# Design review: a minibinder against a Nitrospirota nucleotidyltransferase domain

The binder covers a helical face of its target, where leucines and a tyrosine lie among charged side chains, and reaches onto neighboring loops and a strand bearing aspartates. The target is a polymerase beta nucleotidyltransferase domain-containing protein from Nitrospirota, possibly a single domain of it.

Target sequence: MKEQAFKELSGKLAGIFHKIEGVEFAYLFGSVARGNEFSFSDMDIAVYLRGKASLADELRLYSIIGRELKRDNIDLVILNNINNLMLLEDIVGYGRVVYDKNISLRKSFELRVLHDAIDFKYQRKVFAGR

Starting binder, 65 residues: PPWPSGETAERELAEALEEMGIPFPRSVEEVARLYEELKRQGILKPNRRLLRLIVIYFDYVEANA

Predicted structure:
């Protein structure tokens, strides 16, 4: 069942992230979060790290997740370094939280994404004469 | 295919990068920069073997640093 499989995956990911110093919160997003059953589809995971996230942190995280899940079809996004508002809006709006060590930080992050997305859409309408 | 050993990943990555004309990375920092550049170019998504080799080699270099 899709919801049972999500709960099992979410629990596995939470266990992985709990052991990793510096993971503040994480989402599943994309087709998996929307309930699409693609056996060979990428698993889209977004992670927010404490402090400045390095490329080494990303590679270590990829390695740990891939090894623990026995998968190489993972698409990992580090939220700290991303500036793609449409992607951020998708993660925050349609993603599902799988780990949350710092709820205040996550809520602040989500409010900032929402605010920036609304502001960007308004500026586009003004510049396009709408 | 399973995760190859670090020594195997090093050898196979060297072969792949040589064919691409890319200098072989020899430090944690150099591997991370290679990862970033190939990811930016969109090379890693269609080439999961190359991605896997980079990740395994990164672990190998970091373990021996």
């Amino acid at each position: 069942m899709k919801e049972q499989a999500f709960k099992e995956l979410s629990g596995k990911l939470a266990g992985i992230f709990h052991k990793i110093e510096g993971v503040e919160f994480a989402y599943l997003f994309g087709s998996v979060a929307r309930g699409n059953e693609f056996s060979f589809s990428d698993m889209d995971i977004a992670v927010y790290l404490r402090g400045k996230a390095s490329l080494a942190d990303e590679l270590r995280l990829y390695s740990i997740i891939g090894r623990e899940l026995k998968r190489d079809n993972i698409d990992l996004v580090i939220l700290n370094n991303i500036n793609n508002l449409m992607l951020l809006e998708d993660i925050v709006g349609y993603g599902r939280v799988v780990y949350d060590k710092n709820i205040s930080l996550r809520k602040s992050f989500e409010l900032r994404v929402l605010h920036d997305a609304i502001d960007f859409k308004y500026q586009r309408k003004v510049f396009a004469g709408r | 295919p399973p995760w190859p050993s670090g020594e195997t990943a090093e050898r196979e990555l060297a072969e792949a990068l040589e064919e691409m004309g890319i200098p072989f990375p020899r430090s944690v920092e150099e591997v991370a920069r290679l990862y970033e550049e190939l990811k930016r170019q969109g090379i890693l998504k269609p080439n999961r073997r190359l991605l896997r080799l980079i990740v395994i080699y990164f672990d190998y270099v970091e373990a021996n640093a």

At the start, binder helix 3 lays Leu51, Val55 and Phe58 along the target helix, helix 2 meets target Leu55, Glu58 and Leu59, and binder Trp3 rests on target Gly66. All structures and outcomes here come from prediction, and none from a binding experiment. Each mutant carries substitutions in the binder and is compared with the parent, the best design up to that point.

1. p.Arg52Gln is predicted to improve binding. Arg52, on helix 3, forms a salt bridge with target Asp72, whereas the neutral glutamine only grazes that loop residue. The contacts do not explain why giving up the pair helps. Gln52 is carried forward.

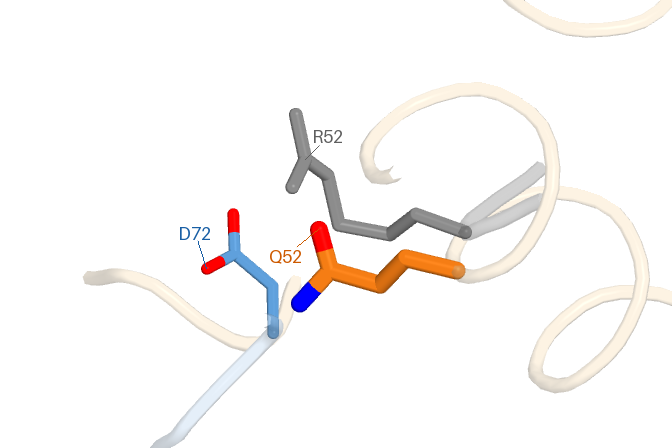
p.Arg52Gln beside target Asp72, with the old side chain gray, the new one orange and target residues blue. Dashes in these pictures mark polar contacts in a single prediction; only those that persist from model to model count as bonds in the text.

2. p.Arg48Lys with p.Gln52His comes out ahead in the prediction. Arg48, on helix 3, pairs with target Asp42, hydrogen-bonds to the backbone of target Phe40 and lies against target Asp72 and Asn73. Lysine trades this arrangement for salt bridges to both Asp42 and Asp75 of the target, while His52 settles against target Asp72. Binder Trp3 also gains a hydrogen bond to the target Gly66 backbone, and binder Glu62 gains packing against target Arg60. Neither substitution can be credited alone, and both enter the parent.

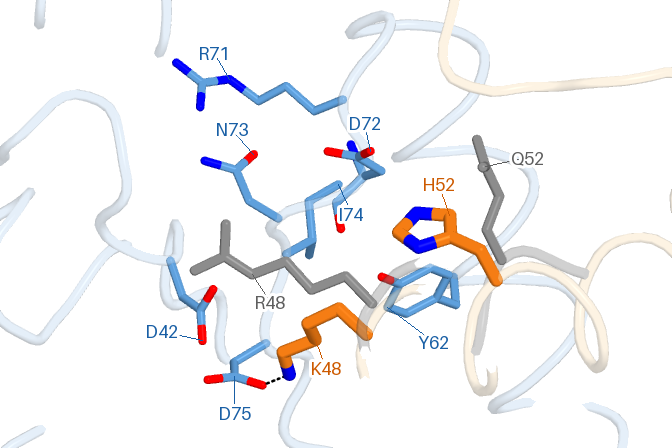
p.Arg48Lys and p.Gln52His among target residues including Asp42, Asp72 and Asp75.

3. p.His52Arg is predicted to impair binding severely. The salt bridge to target Asp72 returns in place of histidine's packing, and binder Glu62 stops packing against target Arg60. Together with mutant 1, this suggests that the long arginine fits poorly here despite its complementary charge.

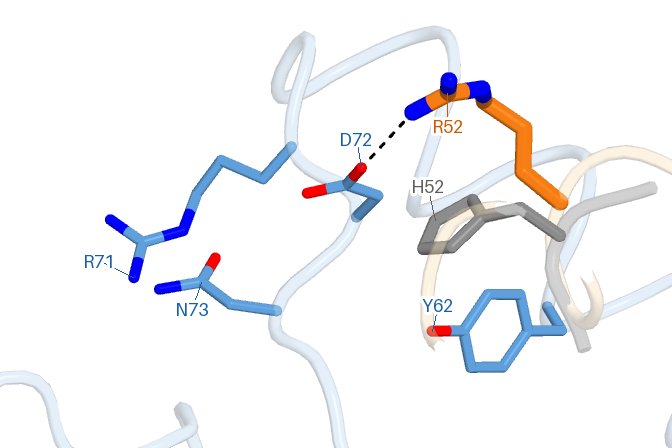
p.His52Arg near target Tyr62, Arg71, Asp72 and Asn73.

4. With p.Pro2Asn and p.His52Asp, predicted affinity is far lower. Pro2, in the binder's N-terminal loop, and His52 both lean on target Asp72 in the parent. The mutant cannot be placed reliably on the target. Repulsion between aspartates is plausible, but this mutant does not separate the two substitutions.

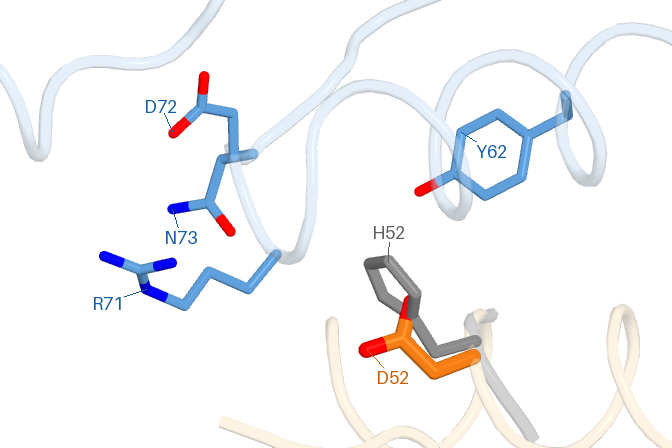
p.His52Asp near target Tyr62, Arg71, Asp72 and Asn73.

5. p.Val55Ala is predicted to destabilize the complex greatly. Alanine still meets target Tyr62 and Ser63, but binder Asp59 loses its hydrogen bond to that serine and binder Glu62 its packing against target Arg60. Valine's two extra methyl groups may help seat the rest of helix 3.

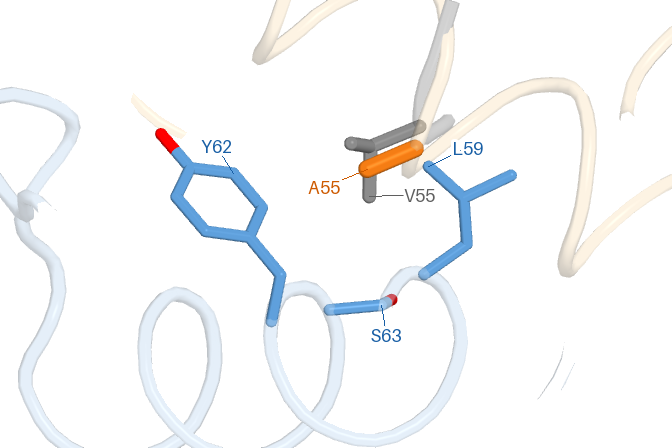
p.Val55Ala against target Leu59, Tyr62 and Ser63.

6. p.Pro2Arg comes out far behind in the prediction. Proline's packing against target Asp72 gives way to glancing contact with target Lys70 and Asp72. Binder Trp3 loses its hydrogen bond to target Gly66, binder Lys48 loses its bridge to target Asp42, and binder Asp59 now rests on target Ser63 without hydrogen-bonding. The rigid proline may hold the loop in a shape that supports these contacts.

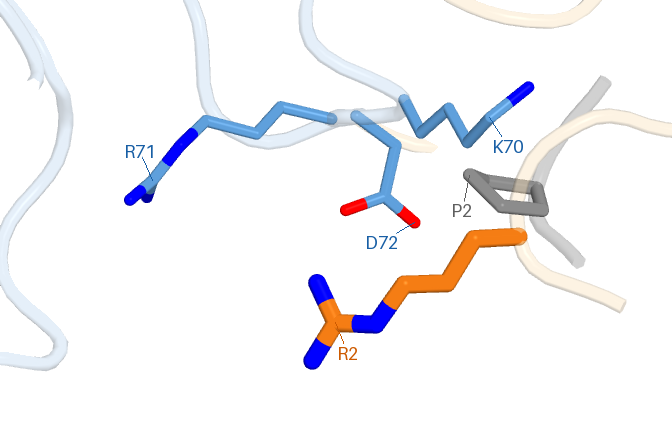
p.Pro2Arg beside target Lys70, Arg71 and Asp72.

7. p.Glu62Lys is expected to hurt binding. Binder Glu62, late in helix 3, lies against target Arg60 and forms a salt bridge with it, while lysine hardly reaches it. Replacing an attractive pair with like charges is the likely cost.

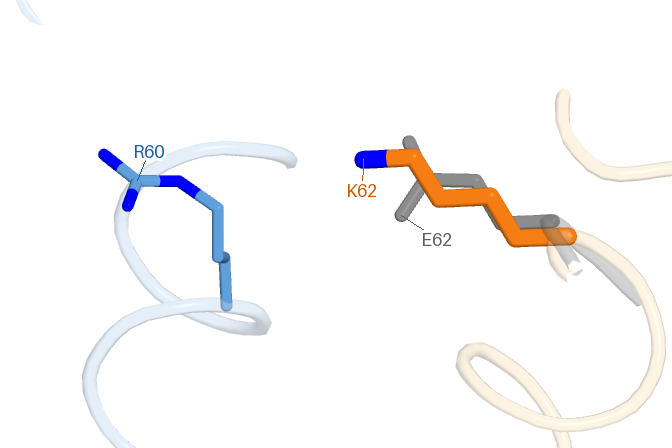
p.Glu62Lys opposite target Arg60.

8. For p.Leu51Ile, predicted affinity is much lower. Both side chains sit against target Tyr62, so the contacts leave the result unexplained. Isoleucine branches closer to the backbone, which may suit the helix or the fit against the ring less well.

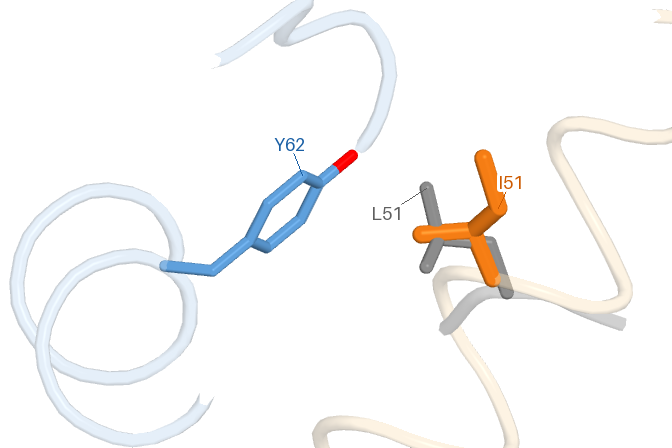
p.Leu51Ile against target Tyr62.

9. p.Lys48His is predicted to impair binding sharply. Lysine bridges target Asp42 and Asp75, and with histidine the model finds no dependable binding arrangement. Shorter and mostly uncharged at neutral pH, histidine probably cannot satisfy the two carboxylates.

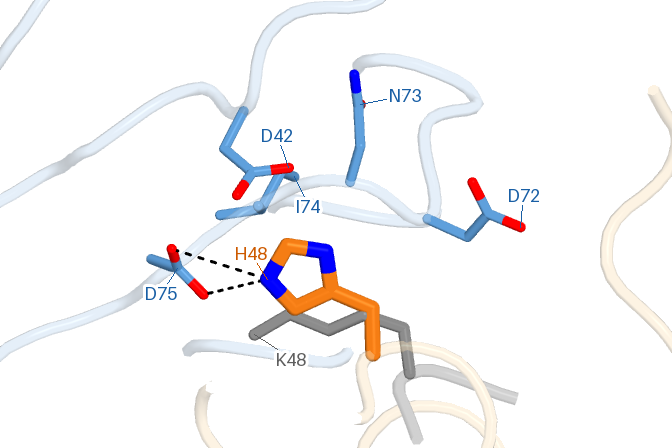
p.Lys48His among target residues including Asp42, Asp72 and Asp75.

10. p.Trp3Thr is expected to hurt binding badly. The tryptophan spreads over target Ser63, Gly66 and Arg67 and hydrogen-bonds to the glycine's backbone. Threonine keeps no lasting contact, though binder Lys48 adds packing against target Asp42. A glycine leaves room on a helix surface, which a broad ring can probably fill far better than a small side chain.

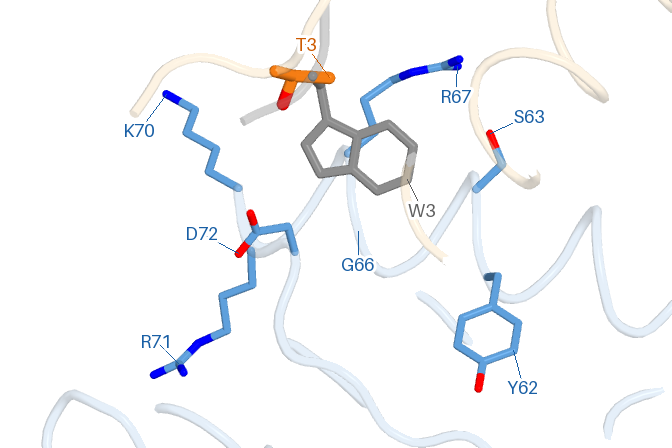
p.Trp3Thr over target residues including Ser63, Gly66 and Arg67.

11. p.Lys48Gly with p.Leu51Val falls far behind in the prediction. Glycine removes the charge that pairs with target Asp42 and Asp75, and valine shortens the side chain that meets target Tyr62. Both also favor helices less than the residues they replace. The mutant's placement is uncertain, and the loss cannot be assigned to either substitution.

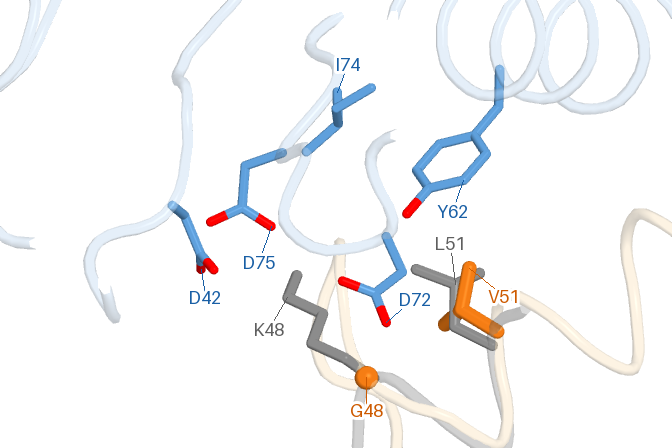
p.Lys48Gly and p.Leu51Val, laid onto the parent's pose, near target Asp42, Tyr62 and Asp75.

12. p.His52Asp alone is predicted to destabilize the complex severely. Histidine rests on target Asp72, whereas the aspartate mutant yields no trustworthy pose, plausibly because the like charges repel. This substitution is enough to produce an outcome like that of mutant 4, leaving the effect of p.Pro2Asn unknown.

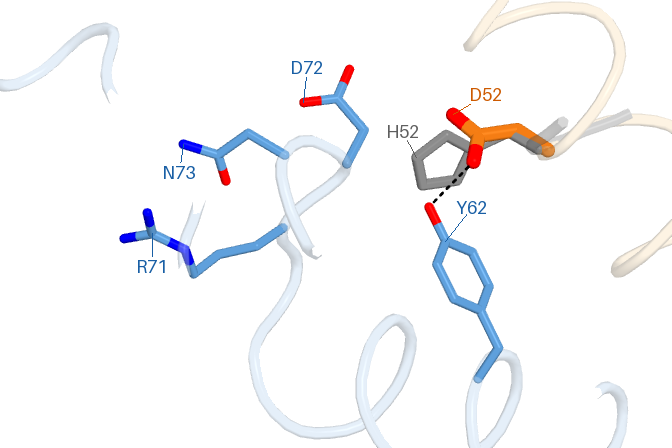
p.His52Asp with target Tyr62, Arg71, Asp72 and Asn73.

13. With p.Ile56Glu, predicted affinity is far lower. Ile56, on helix 3, only brushes target Arg67, and glutamate makes a salt bridge to it. However, binder Trp3 loses its packing against target Ser63 and its hydrogen bond to target Gly66. The new pair seems to come at the expense of the tryptophan's fit.

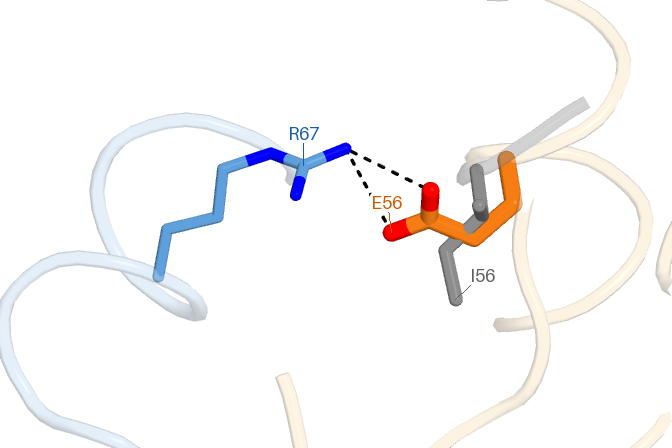
p.Ile56Glu beside target Arg67.

14. p.Trp3Arg is predicted to impair binding. Arginine hydrogen-bonds to target Ser63 and lies along target Arg67, but gives up the contacts with target Gly66 and brings two positive charges close together. Its ability to retain some contact may explain why the setback is smaller than with threonine.

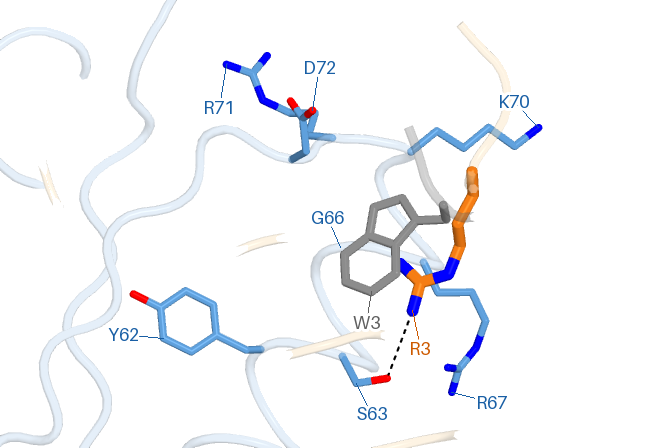
p.Trp3Arg over target residues including Ser63, Gly66 and Arg67.

15. p.Ala32Ile is predicted to stabilize the complex. Ala32, on helix 2, scarcely reaches target Leu55 and Leu59, while isoleucine packs against target Leu55 and Ala56. Covering more of this nonpolar patch apparently outweighs the loss of packing between binder Glu62 and target Arg60. Ile32 joins Lys48 and His52 in the parent.

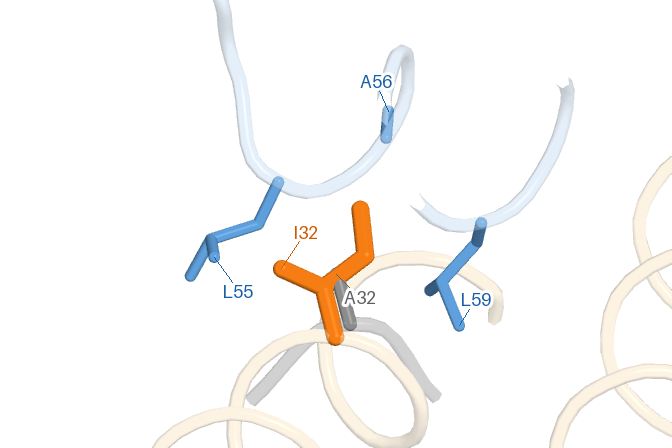
p.Ala32Ile against target Leu55, Ala56 and Leu59.

16. p.Val55Phe comes out far behind in the prediction. Like valine, phenylalanine contacts target Tyr62 and Ser63. However, binder Pro2 leaves target Asp72, and binder Trp3 loses its packing against target Tyr62 and its hydrogen bond to target Gly66. The ring may crowd the binder's loop, and with the alanine result this suggests a site sized for valine.

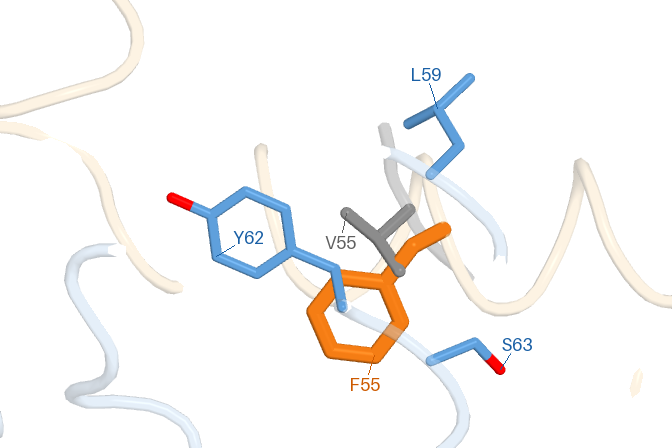
p.Val55Phe against target Leu59, Tyr62 and Ser63.

17. p.Trp3Arg, now in the Ile32 parent, is expected to hurt binding. Here tryptophan covers target Tyr62, Ser63, Gly66 and Arg67 and hydrogen-bonds to the target backbone at Gly66 and Arg71. Arginine keeps the Gly66 bond and lies against target Arg67 and Lys70. Binder Pro4 and His52 gain contacts with target Asp72, as does binder Lys39 with target Leu55, but binder Pro2, Ile32 and Phe58 each lose packing. The rearrangement apparently does not make up for the missing ring.

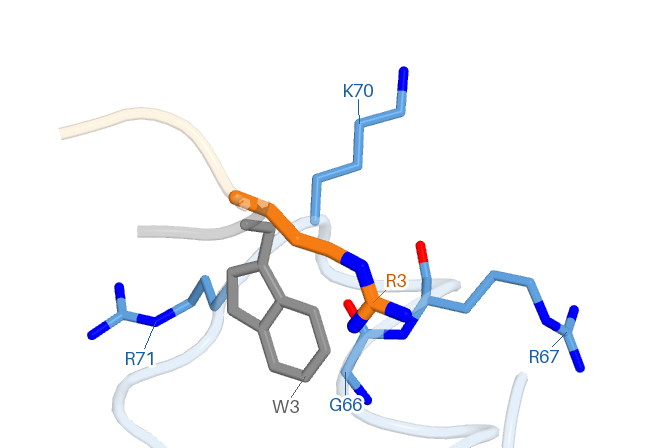
p.Trp3Arg, with the parent laid onto the mutant's pose, near target Gly66, Arg67, Lys70 and Arg71.

The best design overall is mutant 15, which differs from the start by p.Ala32Ile, p.Arg48Lys and p.Arg52His. It comes out far ahead of the starting binder in the prediction, with a confidently modelled interface.

Final sequence: PPWPSGETAERELAEALEEMGIPFPRSVEEVIRLYEELKRQGILKPNKRLLHLIVIYFDYVEANA

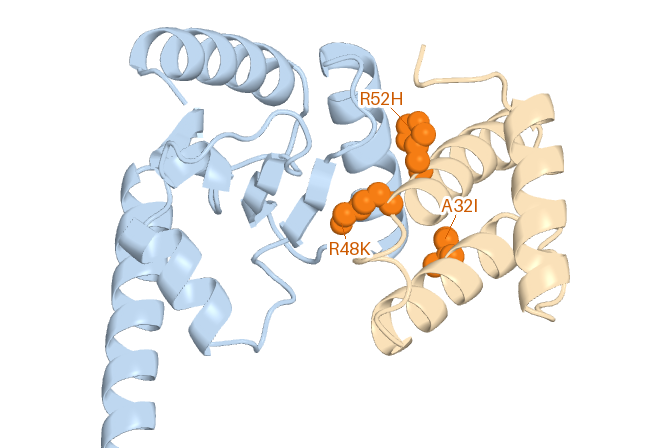
The whole final complex, with the target pale blue, the binder pale orange and the side chains that differ from the start as orange spheres.

Along the target helix, the predictions favor closely fitted nonpolar side chains on the binder: a broad tryptophan at position 3 over target Gly66, isoleucine at 32 against target Leu55 and Ala56, and leucine at 51 and valine at 55 against target Tyr62. Around these, they favor lysine at 48 between target Asp42 and Asp75, glutamate at 62 opposite target Arg60, and proline at 2 and histidine at 52 beside target Asp72. Binder Tyr35, Glu36, Lys39, Lys45, Phe58 and Asp59 complete the modelled interface but are untested by substitution.

The predictions disfavor arginine or aspartate at binder position 52, histidine at 48, lysine at 62, isoleucine at 51, a smaller or much larger residue at 55, arginine at 2, and threonine or arginine at 3. They also caution against judging a substitution by a new salt bridge alone: the mutants that add one at 52 or 56 lose contacts elsewhere and fall far behind.